Researcher: The target is a pyridoxamine 5'-phosphate oxidase N-terminal domain-containing protein from Actinomycetes: METLDRLSAEKYILLTTFRRDGRAVPTPVWSVRDGDGLAVWTAADSGKVKRIRNNGTVTVAPCDVRGRPQGASVPAHATLYDQAGSLRIRGLLKHKYRLLGRLTLLGSRLRRGAGGTVGIRITLNEGRT

The starting nanobody, numbered sequentially rather than by an antibody scheme, is: QVQLVETGGGLVQPGGSLRLSCAASGFTFEDYFMGWARQVPGKGLEWVSRISDSGSTAYQDSVKGRFTISRDNAKSTVYLQMNSLKPEDTAVYYCAKLFDFFGSLHALWGQGTQVTVSS

Predicted starting complex, target first:
Amino acid sequence: METLDRLSAEKYILLTTFRRDGRAVPTPVWSVRDGDGLAVWTAADSGKVKRIRNNGTVTVAPCDVRGRPQGASVPAHATLYDQAGSLRIRGLLKHKYRLLGRLTLLGSRLRRGAGGTVGIRITLNEGRT
Amino acid sequence: QVQLVETGGGLVQPGGSLRLSCAASGFTFEDYFMGWARQVPGKGLEWVSRISDSGSTAYQDSVKGRFTISRDNAKSTVYLQMNSLKPEDTAVYYCAKLFDFFGSLHALWGQGTQVTVSS
């Protein structure tokens, strides 16, 4: 079974980003399938966005809502969508989580800080050279 | 073990000020968003403010300009300075560890501290 299909069906994935000193920072995120990868929608002022700008090497794993891993960690590469892509990804995630009956989970009423939101594109590493 | 301990609540007159503190332990504090939510009597839980792991802030419109969230990473503590308090600010205030601006299901909560604004 394709790893991308399994991860894209998960309610949560654990996205691990790395600080410049190599320290791992795991965070549970909502995700959605986008073509041959995964997409995550997050606050633009988050540390995971800063870490990805510095180092796009990440890992992803299935997890519970508290971020406890429930499967193998998969190496991946992360980049940021542009503004139009981020808006599209926001729509995909709202649709997925509406169908899952989790509309109250979006927490969209809190006023956002500077920079708004951004999408993260995650492409799983295939290991081929 | 993640622990969040709120202090600084109390009774205050309208127009007064309070400073809430939340001491955090059991995680790498600097890597996470922190926030404040409140439970108004007879109503649901609502978000008040949050501060990102990079220090950026956001506020509910009804408290903007009156409340200030801040953090001290060296002390693993987040604060909420509440000025110009109104009776409608009466609530139990909860500190929260957040992974992002999304939702209470990703939050871990403290026990809360009561704030009462009354003449």

Modeller: All structures and effects on binding here are computed, not measured.

Researcher: What happens with the binder substitutions Ser54 to Ala in CDR2 and Phe101 to Thr in CDR3?

Modeller: Ser54 hydrogen-bonds to the backbone of target Asp45, and Phe101 rests against target Trp41, Thr42, Ala43 and Thr117. The variant ranks about level, so the start remains the running best. Thr101 keeps only the Ala43 contact, and binder Asp100 loses its hydrogen bond to that residue's backbone. The large ring appears dispensable.

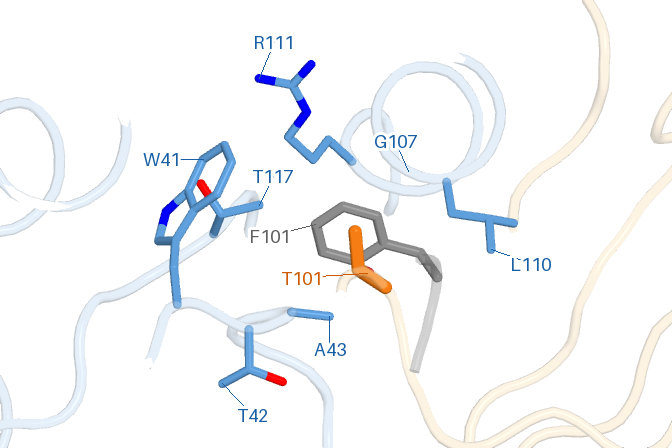
Phe101 to Thr near target Trp41, Thr42 and Ala43, with the old side chain gray, the new one orange and target residues blue. Throughout, dashed lines are the polar contacts of just the one model drawn; a bond that most other predictions lack is treated as absent in the text.

Researcher: And Phe33 to Glu with Phe102 to Tyr?

Modeller: Phe33 in CDR1 covers target Ala43 and Ser46; Phe102 in CDR3 meets target Trp30, Trp41 and Leu106. The predicted effect is strongly negative. No reliable pose emerges, but added polarity may spoil either ring's packing.

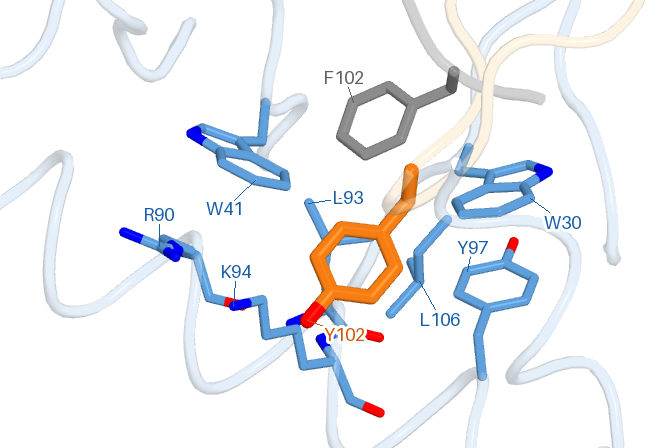
Phe102 to Tyr, overlaid on the earlier pose, with target Trp30, Trp41 and Leu106.

Researcher: What about Ser54 to Ala with Leu105 to Phe?

Modeller: Ser54 bonds to the target backbone, while the binder's Leu105, in CDR3, touches the target's own Leu105. Predicted affinity is essentially unchanged, and neither substitution is kept. Ala54 grazes target Asp45 and Gly47, Phe105 grazes target Gly107, and binder Glu30 gains a salt bridge to target Arg19. Neither original contact seems essential.

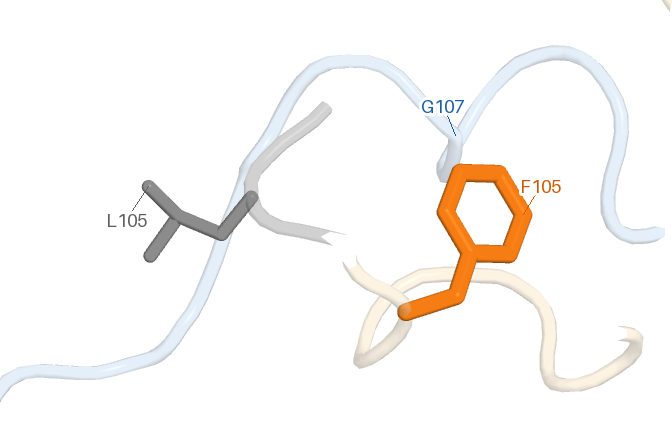
Leu105 to Phe near target Gly107, with the old binder overlaid on the new pose.

Researcher: Suppose Leu105 to Phe comes with Ser52 to Lys.

Modeller: Ser52 in CDR2 nestles against target Asp45 and hydrogen-bonds to its backbone. This variant ranks far lower and cannot be placed reliably. Since Phe105 is tolerated beside Ala54, suspicion falls on lysine, probably too long for this spot.

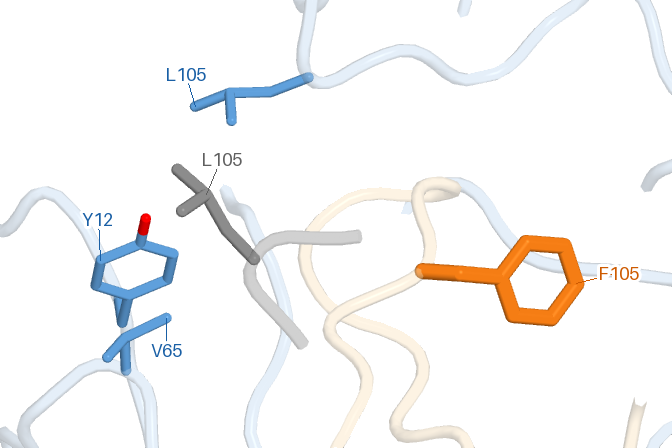
Leu105 to Phe, overlaid on the earlier pose, with target Tyr12, Val65 and Leu105.

Researcher: How do Asp53 to Gln and Phe102 to Met fare?

Modeller: Asp53 in CDR2 forms a salt bridge with target Arg51 and bonds to the backbone of target Gly47; Phe102 lies against the target tryptophans. The pair is expected to reduce affinity sharply. The pose is uncertain, and losing either the charge or the ring could be responsible.

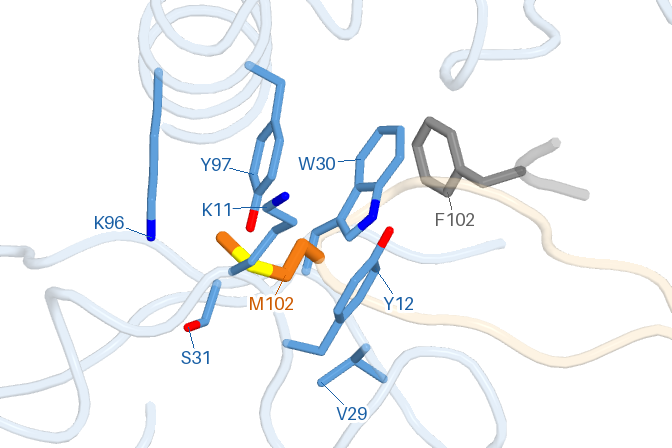
Phe102 to Met, overlaid on the earlier pose, with target Tyr12, Trp30 and Tyr97.

Researcher: And Glu30 to Gln with Asp100 to Asn?

Modeller: Glu30 in CDR1 pairs with target Arg23. Asp100 in CDR3 pairs with target Lys48 and hydrogen-bonds to target Thr42 and the Ala43 backbone. The variant ranks lower, with no dependable pose. Amides roughly preserve shape, so the missing negative charge is the likely cause.

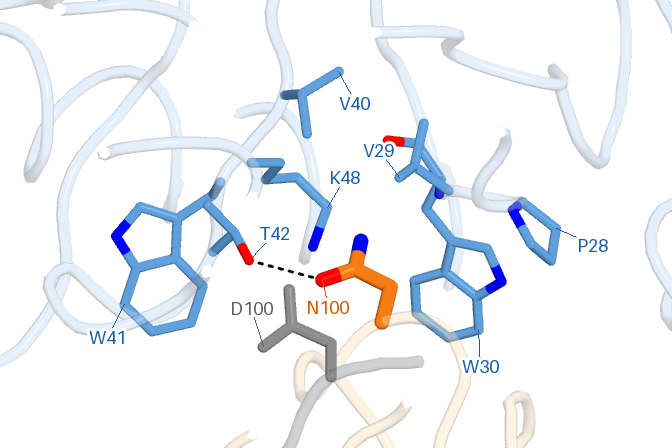
Asp100 to Asn with target Trp41, Thr42 and Lys48.

Researcher: What of Phe33 to Glu with Thr57 to Phe?

Modeller: Phe33 sits on target Ala43 and Ser46, while Thr57 in CDR2 only brushes target Gly113. The predicted effect is heavily negative, and the contacts are unresolved. Both variants carrying Glu33 fall steeply, hinting that this patch prefers a ring to a charge, though neither isolates it.

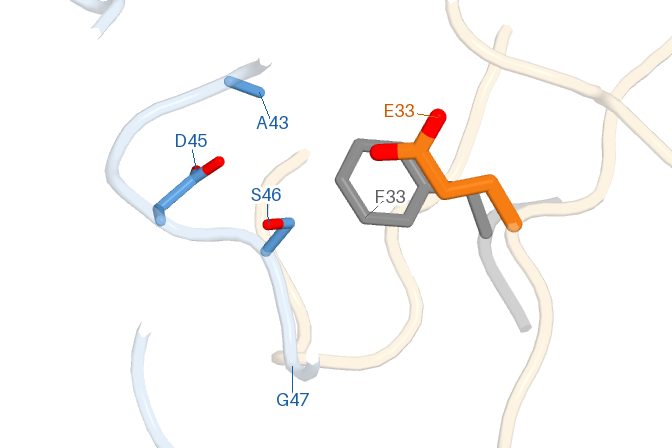
Phe33 to Glu with target Ala43, Asp45 and Ser46.

Researcher: Ser56 to Glu with Leu108 to Trp?

Modeller: Ser56 in CDR2 hydrogen-bonds to target Asp45, and Leu108 in CDR3 leans on target Arg66. These are expected to reduce affinity. Without a trustworthy pose, repulsion from Asp45 and crowding by tryptophan are only possibilities.

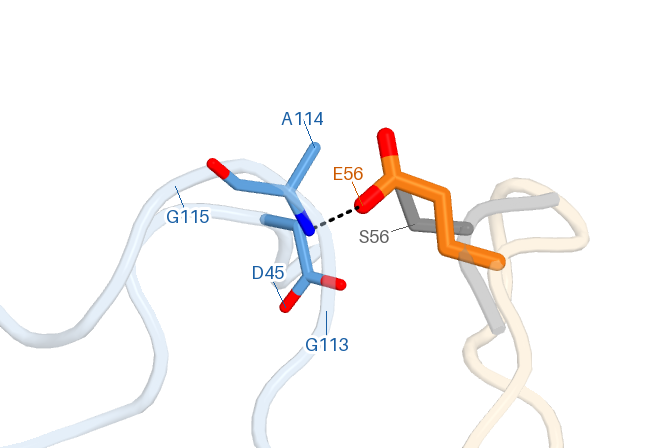
Ser56 to Glu with target Asp45, Gly113 and Ala114.

Researcher: What do Asp100 to Ile and His106 to Val do?

Modeller: Asp100 engages target Lys48 and Thr42; His106 in CDR3 touches target Tyr12 and Val65 and hydrogen-bonds to target Trp30. The variant ranks much lower. Its placement is unclear, but these hydrocarbon side chains cannot supply the polar bonds, which plausibly explains the drop.

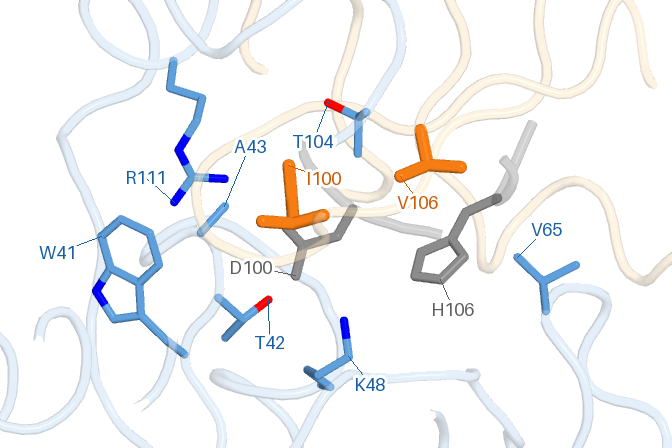
Asp100 to Ile and His106 to Val with target Thr42, Lys48 and Val65.

Researcher: And Phe101 to Ala with Leu105 to Gly?

Modeller: Phe101 covers the target strand around Thr42, and binder Leu105 meets target Leu105. The predicted effect is neutral, so the running best stands. Ala101 has no stable contact, and Gly105 skims target Thr104. Binder Phe102 trades target Trp30 for Arg111 while binder Ser104 takes up Trp30, a rearrangement that may offset the losses.

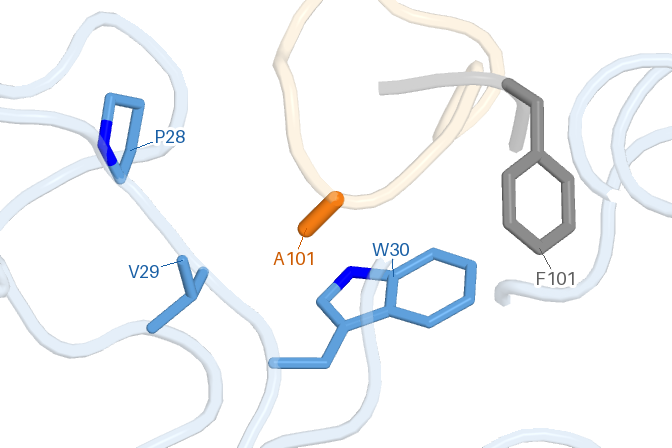
Phe101 to Ala with target Pro28, Val29 and Trp30, the old binder overlaid on the new pose.

Researcher: What about combining Ser52 to Lys and Leu108 to Trp?

Modeller: The original residues touch target Asp45 and Arg66, respectively. The combination is expected to reduce affinity greatly, and yields no credible pose. Both Lys52 variants fit the idea of limited room beside Asp45, although Trp108 may contribute.

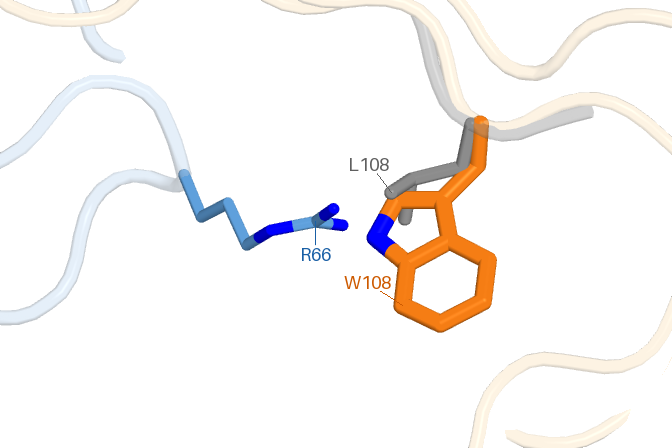
Leu108 to Trp, overlaid on the earlier pose, with target Arg66.

Researcher: Ser54 to Glu with Ser56 to Ile?

Modeller: Both serines hydrogen-bond to target Asp45. The ranking hardly moves, and the pair is not carried forward. Glu54 contacts target Gly47 and forms a salt bridge with target Lys50, while Ile56 rests on Asp45. The new contacts may simply balance the lost bonds.

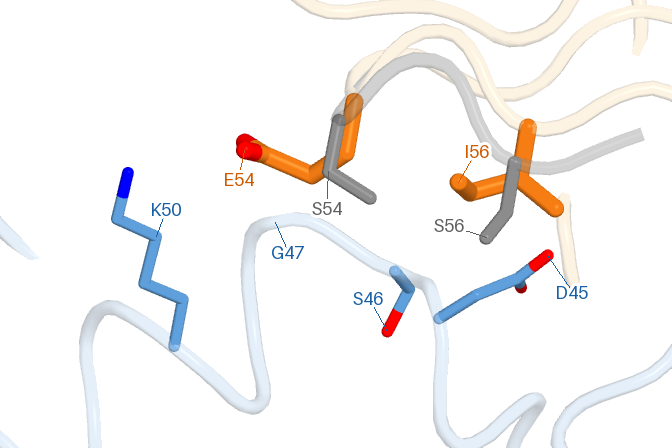
Ser54 to Glu and Ser56 to Ile with target Asp45, Gly47 and Lys50.

Researcher: How about Phe33 to Tyr with Arg50 to Asn?

Modeller: Phe33 contacts target Ala43 and Ser46; Arg50 in CDR2 makes a salt bridge with target Asp45 and touches target Leu110. This variant ranks far lower, its geometry uncertain. Short, neutral asparagine cannot replace that bridge, and the added hydroxyl might also fit poorly.

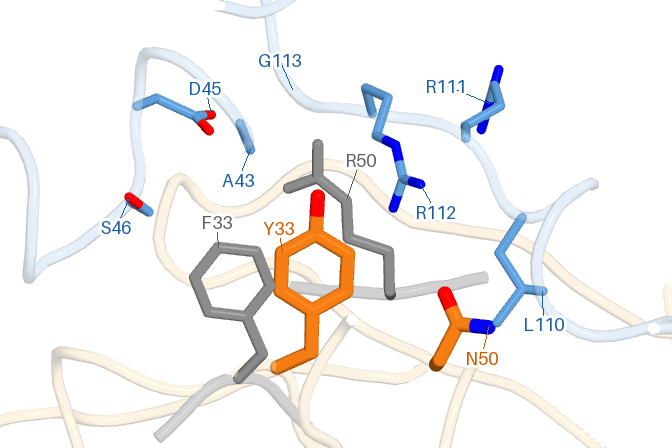
Phe33 to Tyr and Arg50 to Asn with target Ala43, Asp45 and Leu110.

Researcher: And Ser54 to Ala with Ser56 to Gly?

Modeller: Again the serines bond to target Asp45, Ser54 through that residue's backbone. The predicted effect is strongly positive, and this becomes the running best. Ala54 lightly touches the target from Asp45 to Gly47, and Gly56 just reaches Asp45. Binder framework Trp47 gains contact with target Leu105, while binder Asp100 loses its bond to target Ala43.

These contacts do not readily explain the gain; smaller residues may let CDR2 settle more comfortably. The other Ala54 variants are neutral, which points toward Gly56 or the combination.

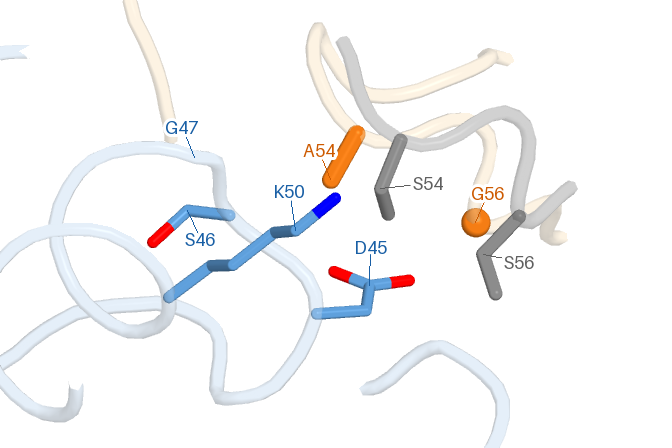
Ser54 to Ala and Ser56 to Gly with target Asp45, Ser46 and Gly47.

Researcher: On that background, what do Phe101 to Asp and Ser104 to Leu do?

Modeller: Phe101 now touches target Arg111 as well as its original partners, and Ser104 in CDR3 bonds to the backbone of target Leu103. The pair is expected to enhance affinity, and both join the running best. Asp101 hydrogen-bonds to target Thr42 and forms a salt bridge with target Lys48, whereas Leu104 makes no lasting contact. Binder Phe99, Phe102 and Leu105 gain packing against target Arg66, Pro28 and Trp30, respectively. Charge pairing is a plausible reason, but neither substitution is isolated.

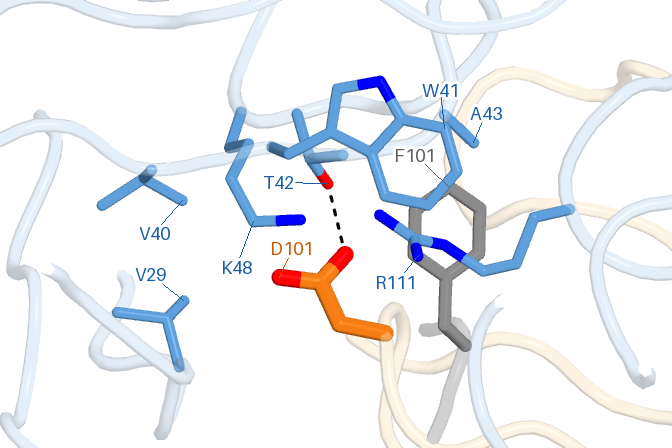
Phe101 to Asp with target Thr42, Lys48 and Arg111.

Researcher: What about Asp31 to Tyr with Ala54 to Gly?

Modeller: Asp31 in CDR1 pairs with target Arg23 and touches target Val25; Ala54 skims the target around Ser46. The variant ranks far lower than the running best. Tyr31 lies against target Val25 and Pro26 and bonds to the backbone of target Ala24, while the Gly54 backbone bonds to target Lys50. However, the salt bridge disappears, and binder Phe102 leaves target Tyr12 and Pro28. Those losses may outweigh the additions.

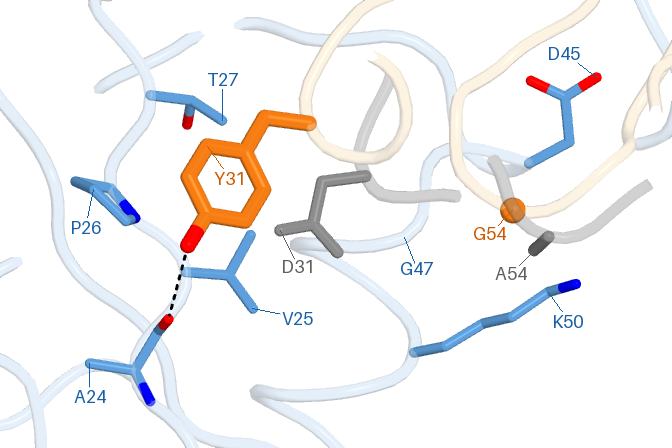
Asp31 to Tyr and Ala54 to Gly with target Ala24, Val25, Pro26 and Lys50.

Researcher: Gly56 to Arg with Ala58 to Gln?

Modeller: Gly56 grazes target Asp45, and Ala58 in CDR2 rests on target Leu110. The predicted effect is severely negative. Arg56 forms a salt bridge with Asp45 and Gln58 brushes target Arg112, but the pose shifts. Binder Arg50 and Ser52 lose their bonds to Asp45, and Arg50 also releases the backbone of target Arg111. The longer side chains seem to disrupt an existing network.

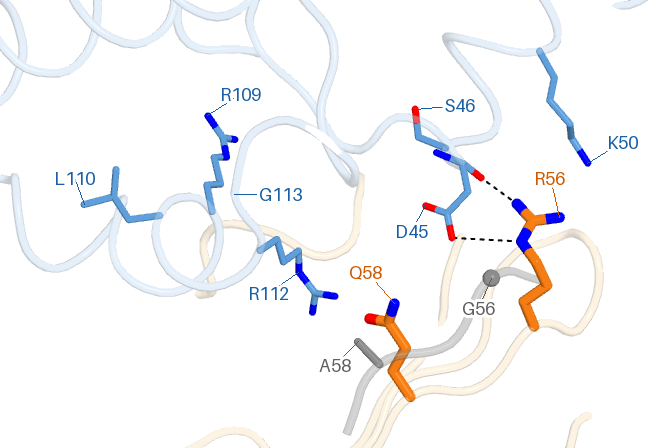
Gly56 to Arg and Ala58 to Gln with target Asp45, Leu110 and Arg112.

Researcher: And Asp53 to Glu with Asp100 to Gln?

Modeller: Asp53 engages target Gly47 and Arg51, and Asp100 pairs with target Lys48. These substitutions are expected to reduce affinity greatly. Glu53 retains both partners, while Gln100 touches target Thr27 and holds Lys48 by a hydrogen bond instead of a salt bridge. The lost charge is a likely cause, consistent with Asn100 and Ile100, though the longer Glu53 could also matter.

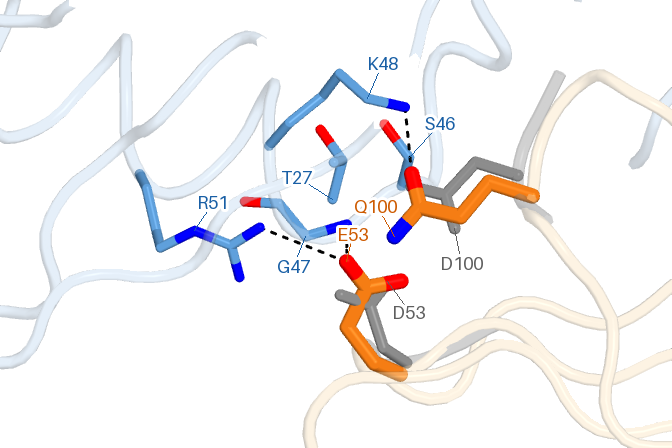
Asp53 to Glu and Asp100 to Gln with target Thr27, Gly47, Lys48 and Arg51.

Researcher: Which design is best overall?

Modeller: It carries Ser54 to Ala, Ser56 to Gly, Phe101 to Asp and Ser104 to Leu, and ranks far higher than the start, with a confidently predicted interface: QVQLVETGGGLVQPGGSLRLSCAASGFTFEDYFMGWARQVPGKGLEWVSRISDAGGTAYQDSVKGRFTISRDNAKSTVYLQMNSLKPEDTAVYYCAKLFDDFGLLHALWGQGTQVTVSS

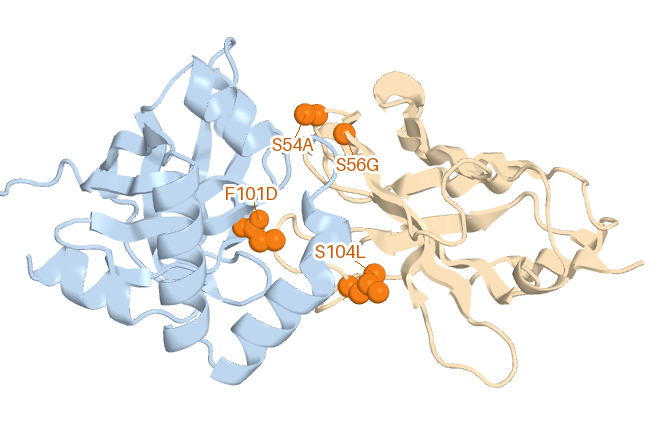
The final complex, with the target pale blue, the binder pale orange and side chains that differ from the start as orange spheres.

Researcher: What does this target want from a binder?

Modeller: The predictions favor acids facing its basic residues: binder Glu30 and Asp31 at target Arg23, Asp53 at target Arg51, and Asp100 and Asp101 at target Lys48. Target Asp45 is best served by binder Arg50 and a compact Ser52, with small residues nearby at 54, 56 and 58. Rings supply much of the packing: binder Phe33 on target Ala43 and Ser46, Phe99 on target Pro28 and Arg66, Phe102 on target Tyr12, Pro28 and Trp30, and His106 on target Val65. Binder positions 54, 101 and 105 accept varied side chains.

Because the substitutions come in pairs, individual preferences remain inferences. Still, the predictions argue against neutralizing the binder's interface acids, replacing Phe33, Arg50 or Phe102, or putting long, charged side chains at 52 or 56, even where a new salt bridge looks within reach.